# Mutations in a nanobody modelled against follicle cell protein 3C-1

## Starting design

The starting design is a 122-residue nanobody whose CDR3 runs alongside a strand of *Anopheles* follicle cell protein 3C-1, possibly represented here by one domain. All structures and binding effects described are computed, not measured.

Target: MADLQRNSITNVPCTCAIFLTGQFNRFNRTEQPKGNPGIQLELMQHFPCTTSGNKQCSNKCLDAIVKHLPNSQNVICATIDRDCFRERAYLFYQNCTPRWVNSNISAGKEFCCQNDEPMRCNLMAELIRQSLRETTATNTTDTSSEQDISVER

Starting nanobody: QVQLQESGGGLVQAGGSLRLSCAVSGSGYSILTVDWYRQAPGKQRELVASLSSNGTTKYADSVKGRFTITRDNAKNTVYLQMNSLKPEDTAVYYCHALLGNRAVRNILALYWGQGTQVTVSS

Backbone model:
């Protein structure tokens, strides 16, 4: 009881973040996301610590992200410090407490990152398929015969 | 401490010109985008001009051809040049800037300036 009231007294300003689907559990809304947010945007504004204030913060975050950060793939890929394949960006916010709340709003675009850089997802899918073919060919052609490889065309 | 400050407002006769500045004071942050807003007494705040991160500019119809937004990266400053001013341009002008932390690329902040008064006499 005291700890919950103390958390509600903390007046964290409205702060926005983008997390990719690999960083959180969509089915457990109380679980905090893992790792660095792809983007963190501080609005330097306070809203009431109420359901209405939370909605205001979430709406301001969406407006700010859409208006000011439409092309953030480079920063996101550089920040998450891992490869990702066909992940979606979700909007999270903090209002009053230092805990991320999933707004359940997604940008709709799929993100693909390799070596800290954005990549078109179809190209990444093709590179993954080529890597699997090369691994398979190496395992199946370990007889030192190139003729078997050339027949497989 | 980081602050966003407008300057360059004042009193001018109709037909005159002013140049507003939107500058970041302090180190560690750079301006990425700027929106210029204005608010006349009794009216809602309205978007006047916009500079996107890729350099694209946009203007409200009421100011197209008269206002021009420019950027000086060396001074970390964005300007609003206002020509052919009309009494209807009388307002407090605010810059609303997206700032990027130079040390941590994914940390951004969205700041309002304090506002600068522009008064255009007939």
């Amino acid at each position: 009881m005291a700890d919950l009231q103390r958390n509600s007294i903390t007046n964290v300003p409205c702060t926005c973040a983008i997390f990719l689907t690999g960083q959180f559990n969509r089915f457990n809304r109380t679980e905090q996301p893992k790792g660095n947010p792809g983007i963190q945007l501080e609005l330097m504004q306070h809203f009431p610590c109420t359901t209405s204030g939370n909605k205001q913060c979430s709406n301001k975050c969406l407006d700010a992200i859409v208006k000011h950060l439409p092309n953030s793939q480079n920063v996101i890929c550089a920040t998450i410090d891992r490869d990702c394949f066909r992940e979606r960006a979700y909007l999270f916010y903090q209002n009053c407490t230092p805990r991320w709340v999933n707004s359940n709003i997604s940008a709709g675009k799929e993100f693909c990152c390799q070596n800290d850089e954005p990549m078109r997802c179809n190209l990444m899918a093709e590179l993954i398929r080529q890597s699997l073919r090369e691994t398979t060919a190496t395992n199946t052609t370990d007889t030192s015969s190139e003729q078997d490889i050339s027949v497989e065309r | 401490q980081v602050q966003l400050q407008e300057s360059g407002g004042g009193l001018v006769q109709a037909g005159g010109s002013l140049r507003l500045s939107c500058a970041v004071s302090g180190s560690g942050y750079s301006i990425l985008t700027v929106d210029w807003y204005r608010q006349a007494p009794g009216k809602q705040r309205e978007l006047v001009a916009s500079l996107s991160s890729n350099g694209t500019t946009k203007y409200a119809d009421s100011v197209k051809g008269r206002f021009t937004i420019t950027r000086d990266n060396a001074k970390n400053t964005v300007y609003l040049q206002m020509n052919s001013l009309k009494p209807e341009d009388t307002a407090v002008y605010y810059c609303h800037a997206l700032l990027g932390n130079r040390a941590v690329r994914n940390i951004l902040a969205l700041y309002w300036g304090q506002g600068t008064q522009v008064t255009v006499s007939s």

Numbering is sequential along each chain rather than by an antibody scheme. Binder Asn106, Leu108 and Leu110 pair through backbone hydrogen bonds with the target strand at Gln40 and Glu42, while framework Tyr37 hydrogen-bonds to Lys67 on a target helix. All mutations are in the binder, and each design is made from and compared with the best so far, called the parent.

## Design 1: p.Asp35Gly

With p.Asp35Gly, predicted binding is much weaker. Asp35 in CDR1 only grazes target Lys67 and His68, yet the glycine variant cannot be placed reliably. Losing a negative charge near the lysine, or loosening the binder backbone, may be responsible.

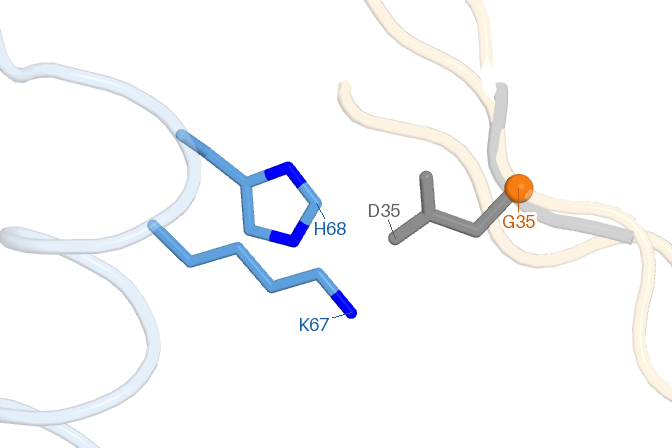
The p.Asp35Gly mutation is overlaid on the parent's pose, with the old side chain gray, the new residue orange and target Lys67 and His68 blue. Dashes in these pictures mark polar contacts in a single prediction; the discussion ignores those that don't recur across predictions.

## Design 2: p.Thr33Gln/p.Arg105Trp/p.Tyr111Met

The combination p.Thr33Gln/p.Arg105Trp/p.Tyr111Met is strongly disfavored by the calculation. In the parent, Thr33 brushes target His68, Arg105 skims the helix carrying Val75, and Tyr111 rests against Met44. The variant's placement is uncertain, and no mutation can be singled out.

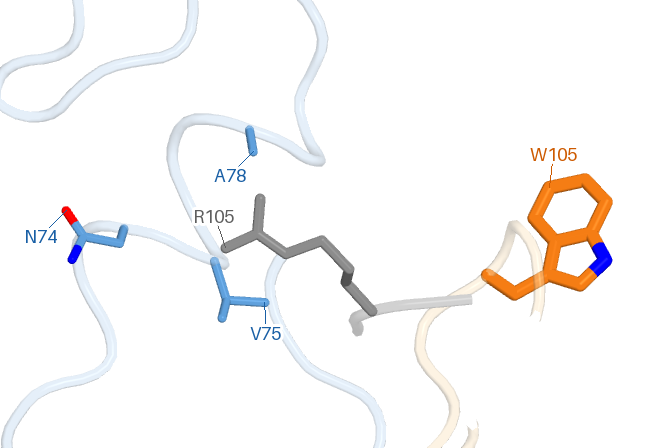
The p.Arg105Trp mutation is overlaid on the parent's pose near target Asn74, Val75 and Ala78.

## Design 3: p.Leu98Thr

The p.Leu98Thr mutation is predicted to be highly damaging. Leu98 in CDR3 lightly contacts target Leu41, His68 and Leu69, and no dependable pose emerges with threonine. A shorter, more polar side chain probably covers this largely nonpolar patch poorly.

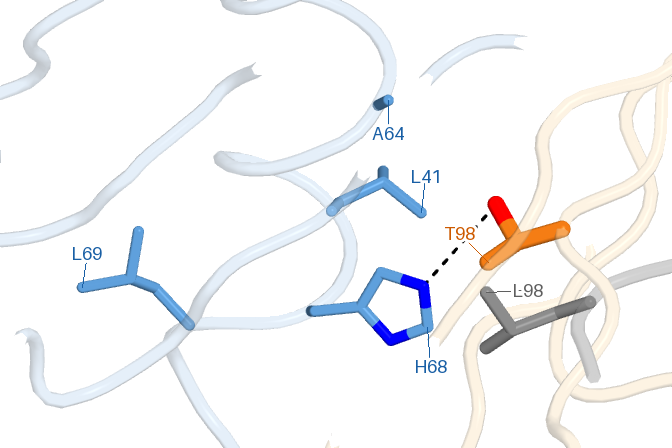
The p.Leu98Thr mutation is shown with target Leu41, Ala64, His68 and Leu69.

## Design 4: p.Ala109Ile

With p.Ala109Ile, the modelled interaction gets stronger. Alanine scarcely meets target Leu41 and Glu42, whereas isoleucine reaches Met44 in the loop beyond the strand, plausibly burying more hydrophobic surface. This design becomes the parent.

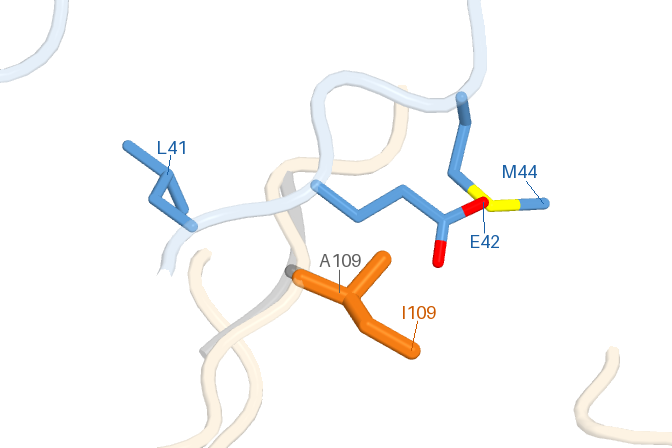
The p.Ala109Ile mutation is shown with target Leu41, Glu42 and Met44.

## Design 5: p.Leu108Phe

The p.Leu108Phe mutation is predicted to be advantageous. Like leucine, phenylalanine nestles against target Ile39, Leu41 and Leu69 and keeps the backbone pairing, while binder Leu98 now presses on target His68. The larger ring may fill this hydrophobic site more completely. The mutation is carried forward with Ile109.

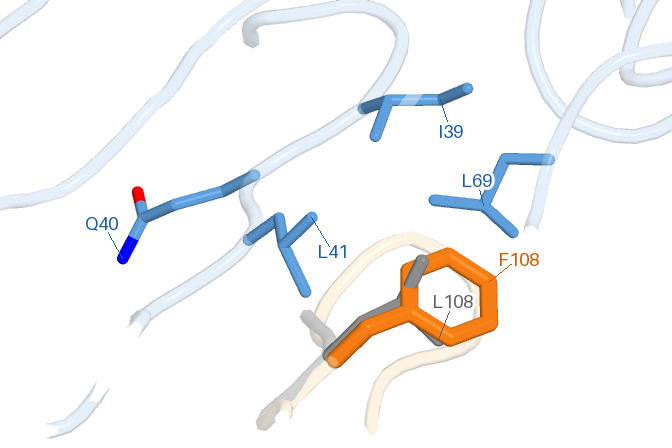
The p.Leu108Phe mutation is shown with target Ile39, Gln40, Leu41 and Leu69.

## Design 6: p.Arg105Gln/p.Asn106Asp/p.Ile109Pro

For p.Arg105Gln/p.Asn106Asp/p.Ile109Pro, predicted binding is far weaker, and the pose is unresolved. The parent's Arg105 lies against target Val75, Asn106 hydrogen-bonds to the Pro37 backbone, and Ile109 contacts Met44. Aspartate lacks asparagine's side-chain donor and proline could distort the paired strand, but their effects are not separated.

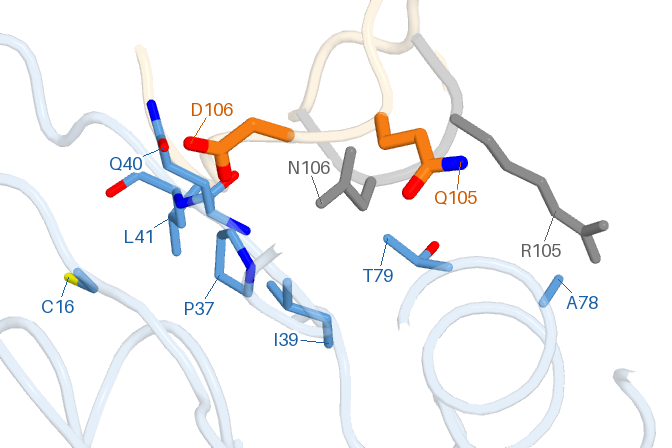
The p.Asn106Asp and p.Arg105Gln mutations are overlaid on the parent's pose near target Pro37, Gln40 and Thr79.

## Design 7: p.Asp35Pro/p.Phe108Tyr/p.Leu110Met

The calculation strongly disfavors p.Asp35Pro/p.Phe108Tyr/p.Leu110Met. In the current parent, Asp35 forms a salt bridge with target Lys67, which proline cannot reproduce. Phe108 and Leu110, the latter against target Leu43 and His68, also change, so the lack of a reliable pose may have several causes.

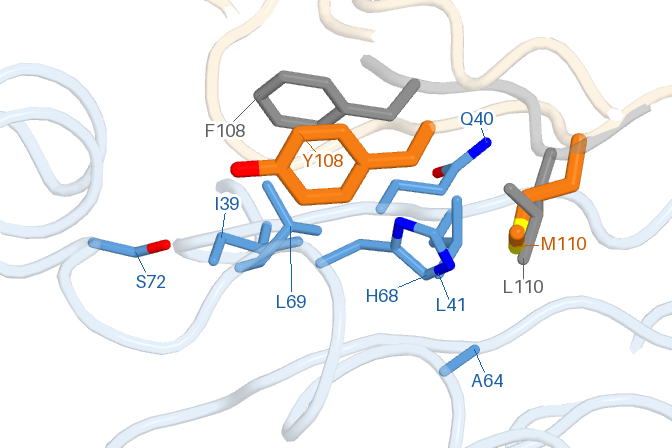
The p.Leu110Met and p.Phe108Tyr mutations are overlaid on the parent's pose near target Ile39, Leu41, His68 and Leu69.

## Design 8: p.Asp35Asn/p.Leu98Phe/p.Asn106Leu

With p.Asp35Asn/p.Leu98Phe/p.Asn106Leu, the modelled interaction gets much weaker. The mutations remove the charge facing target Lys67, add bulk beside His68 and Leu69, and eliminate the side-chain donor near Pro37. Any of these could leave the binder without a settled position.

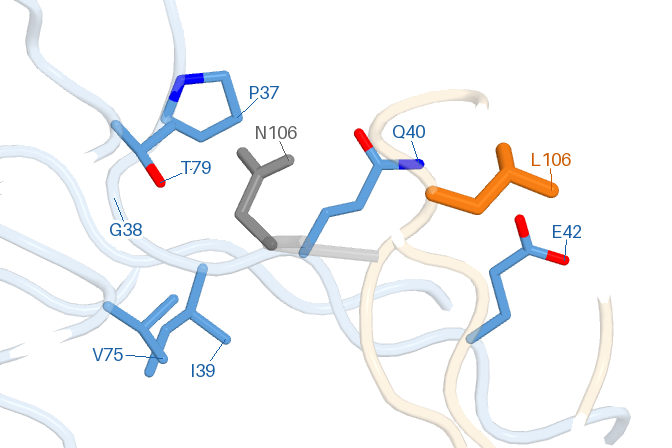
The p.Asn106Leu mutation is overlaid on the parent's pose near target Pro37, Gln40, Val75 and Thr79.

## Design 9: p.Ile109Ala

The reversion p.Ile109Ala is predicted to be damaging. Alanine gives up target Met44 for marginal contact with Leu41 and Glu42, and binder Ile107 loses its hold on target Gln40. This mirrors design 4, now with Phe108 present.

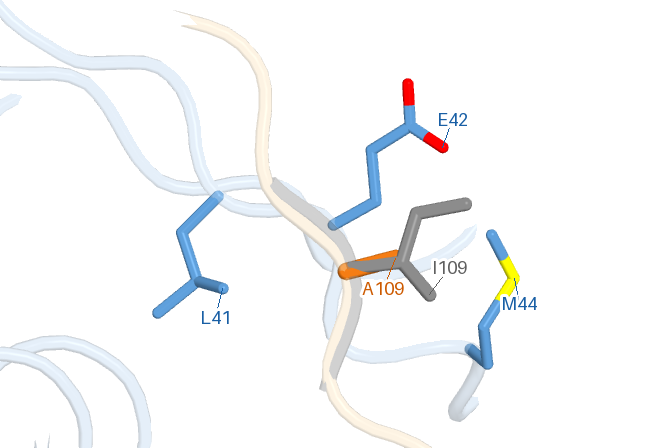
The p.Ile109Ala mutation is shown with target Leu41, Glu42 and Met44.

## Design 10: p.Ile107Thr

Predicted binding with p.Ile107Thr is much weaker. Isoleucine lies across target Gln40, which threonine hardly reaches. Binder Asn106 trades its hydrogen bond to target Pro37 for bonds to the Val75 backbone and Thr79, and binder Leu98 loses its packing with target His68. The smaller residue apparently lets CDR3 shift, and the new bonds do not compensate.

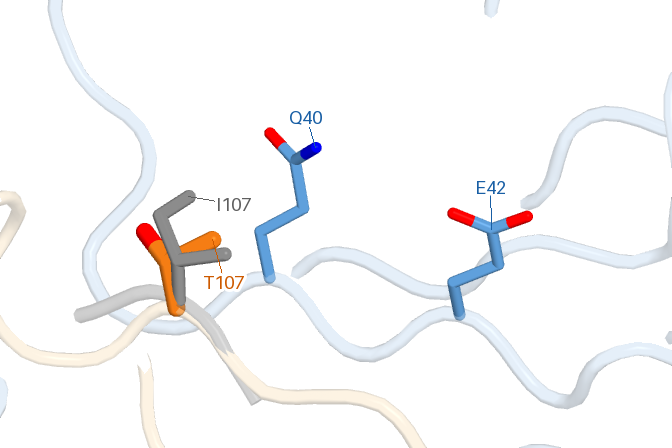
The p.Ile107Thr mutation is shown with target Gln40 and Glu42.

## Design 11: p.Leu110Ile

The p.Leu110Ile mutation is disfavored by the calculation. Isoleucine keeps the backbone bond to target Glu42 and the contact with His68, but exchanges Leu43 for Leu41 and Ala64. Because the two residues are isomers, shape is the likely explanation.

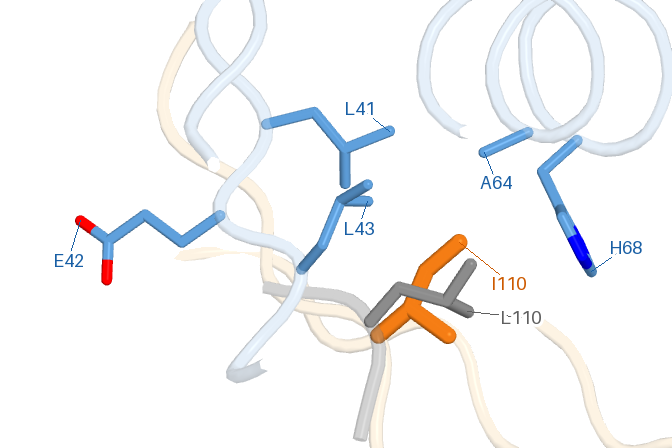
The p.Leu110Ile mutation is shown with target Leu41, Glu42, Leu43, Ala64 and His68.

## Design 12: p.Leu98His/p.Phe108Met/p.Leu110His

The set p.Leu98His/p.Phe108Met/p.Leu110His is predicted to be severely damaging. The original side chains together cover target Ile39, Leu41, Leu43, His68 and Leu69. Polar histidines and a flexible methionine probably suit this surface poorly as a group, and no trustworthy pose results.

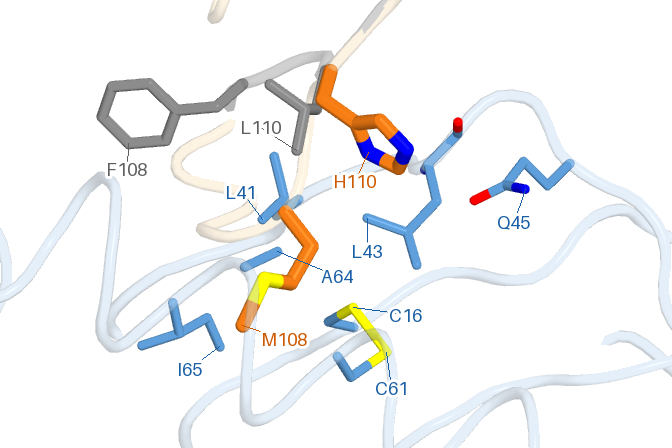
The p.Phe108Met and p.Leu110His mutations are overlaid on the parent's pose near target Leu41, Leu43 and Ala64.

## Design 13: p.Thr33Lys/p.Asn106Asp/p.Phe108Tyr

For p.Thr33Lys/p.Asn106Asp/p.Phe108Tyr, predicted binding is far weaker. Positions facing target His68 and Pro37 acquire charges, and the ring against Ile39, Leu41 and Leu69 gains a hydroxyl. The resulting pose is too uncertain to show which matters.

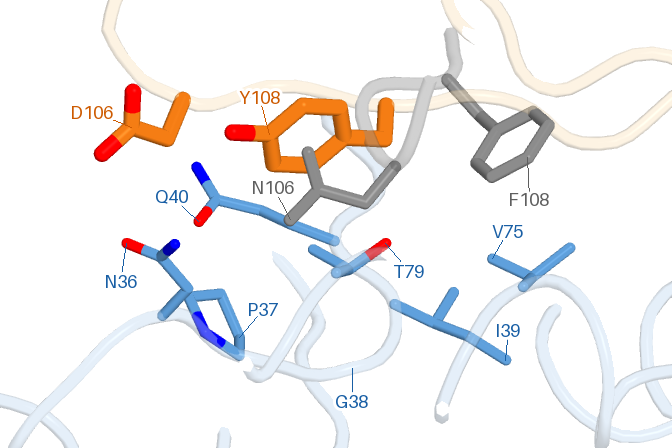
The p.Phe108Tyr and p.Asn106Asp mutations are shown with target Pro37, Ile39, Gln40 and Thr79.

## Design 14: p.Thr33Ala/p.Ala103Pro/p.Arg105Leu

With p.Thr33Ala/p.Ala103Pro/p.Arg105Leu, the modelled interaction gets weaker. Position 33 still brushes target His68 and position 103 still lacks a steady partner, but Leu105 only skims target Val75. Binder Leu110 gains contact with target Leu41, while binder Asn106 and Ile107 lose their respective holds on target Pro37 and Gln40, suggesting a shifted loop.

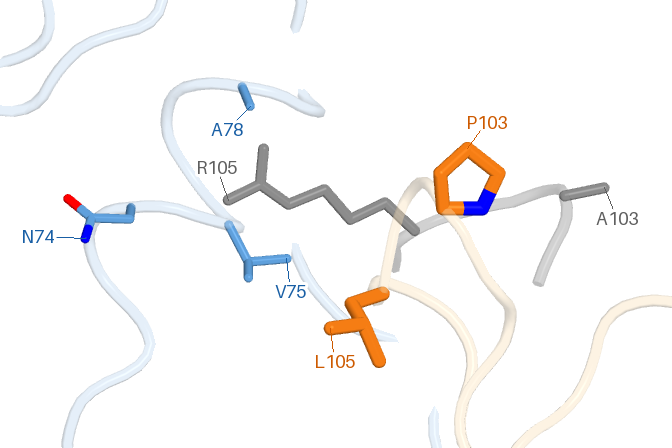
The p.Arg105Leu and p.Ala103Pro mutations are shown with target Asn74, Val75 and Ala78.

## Design 15: p.Asp35Phe/p.Phe108His/p.Leu110Phe

The combination p.Asp35Phe/p.Phe108His/p.Leu110Phe is heavily disfavored by the calculation. It removes the acid paired with target Lys67, makes the ring beside Ile39 polar, and adds bulk near Leu43 and His68. The binder cannot be positioned reliably, and the cause is not isolated.

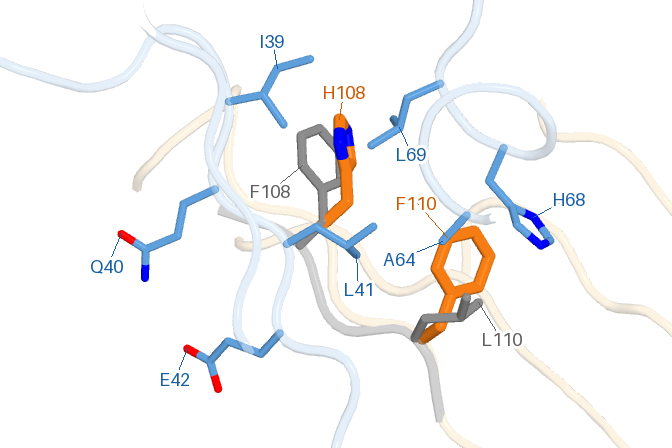
The p.Leu110Phe and p.Phe108His mutations are overlaid on the parent's pose near target Ile39, Leu41, His68 and Leu69.

## Design 16: p.Leu98Ile/p.Phe108Tyr/p.Ile109Val

Predicted binding is weaker for p.Leu98Ile/p.Phe108Tyr/p.Ile109Val. Each new residue keeps its predecessor's partners, but binder Leu110 loses its packing against target His68, possibly reflecting a looser fit. Tyr108 can evidently occupy the site, so it need not explain the uncertain poses of designs 7 and 13.

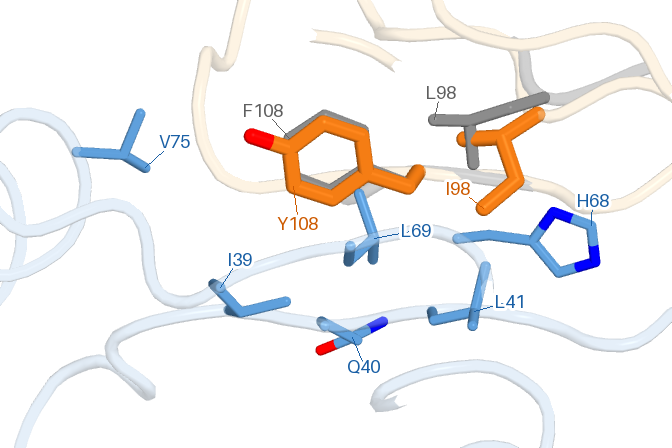
The p.Phe108Tyr and p.Leu98Ile mutations are shown with target Ile39, Leu41, His68 and Leu69.

## Design 17: p.Thr33Ser/p.Val104Arg/p.Ile107Arg

With p.Thr33Ser/p.Val104Arg/p.Ile107Arg, predicted binding is stronger. Ser33 still grazes target His68, position 104 remains without steady contact, and Arg107 lies against target Gln40 as isoleucine did. These contacts do not explain the gain. Added positive charge near target Glu42 could help, although no salt bridge appears there. All three mutations are kept.

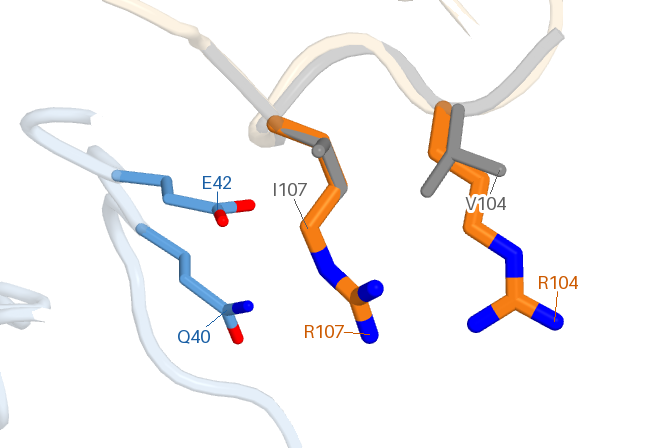
The p.Ile107Arg and p.Val104Arg mutations are shown with target Gln40 and Glu42.

## Final design

Design 17 is the best overall and carries p.Thr33Ser/p.Val104Arg/p.Ile107Arg/p.Leu108Phe/p.Ala109Ile. Its interface is modelled with confidence, and predicted binding is much stronger than at the start.

Final nanobody: QVQLQESGGGLVQAGGSLRLSCAVSGSGYSILSVDWYRQAPGKQRELVASLSSNGTTKYADSVKGRFTITRDNAKNTVYLQMNSLKPEDTAVYYCHALLGNRARRNRFILYWGQGTQVTVSS

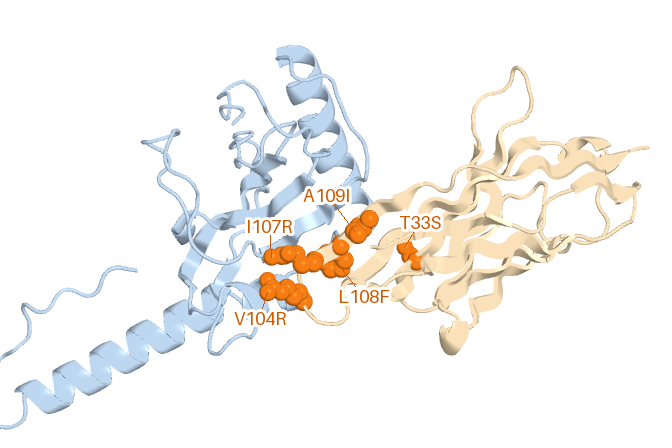
The final complex shows the target in pale blue, the binder in pale orange and the side chains that differ from the start as orange spheres.

## What the target wants from a binder

The predictions favor a CDR3 whose backbone pairs with target Gln40 and Glu42, flanked by well-fitted hydrophobic side chains. Binder Phe108 covers target Ile39, Leu41 and Leu69, binder Leu98 and Leu110 meet target His68, and binder Ile109 and Tyr111 reach target Met44. Position 107 appears to need enough side chain to lie across target Gln40, as isoleucine and arginine do.

The favored designs also keep binder Asp35 and Tyr37 facing target Lys67, and binder Asn106 bonded to the target Pro37 backbone, although Tyr37 is never varied and Asn106 changes only in combinations.

The calculation argues against glycine at binder position 35, threonine at 98 or 107, alanine at 109 and isoleucine at 110. Every design that replaces Asp35 or Leu98 is disfavored, and even conservative changes in the hydrophobic cluster can weaken predicted binding.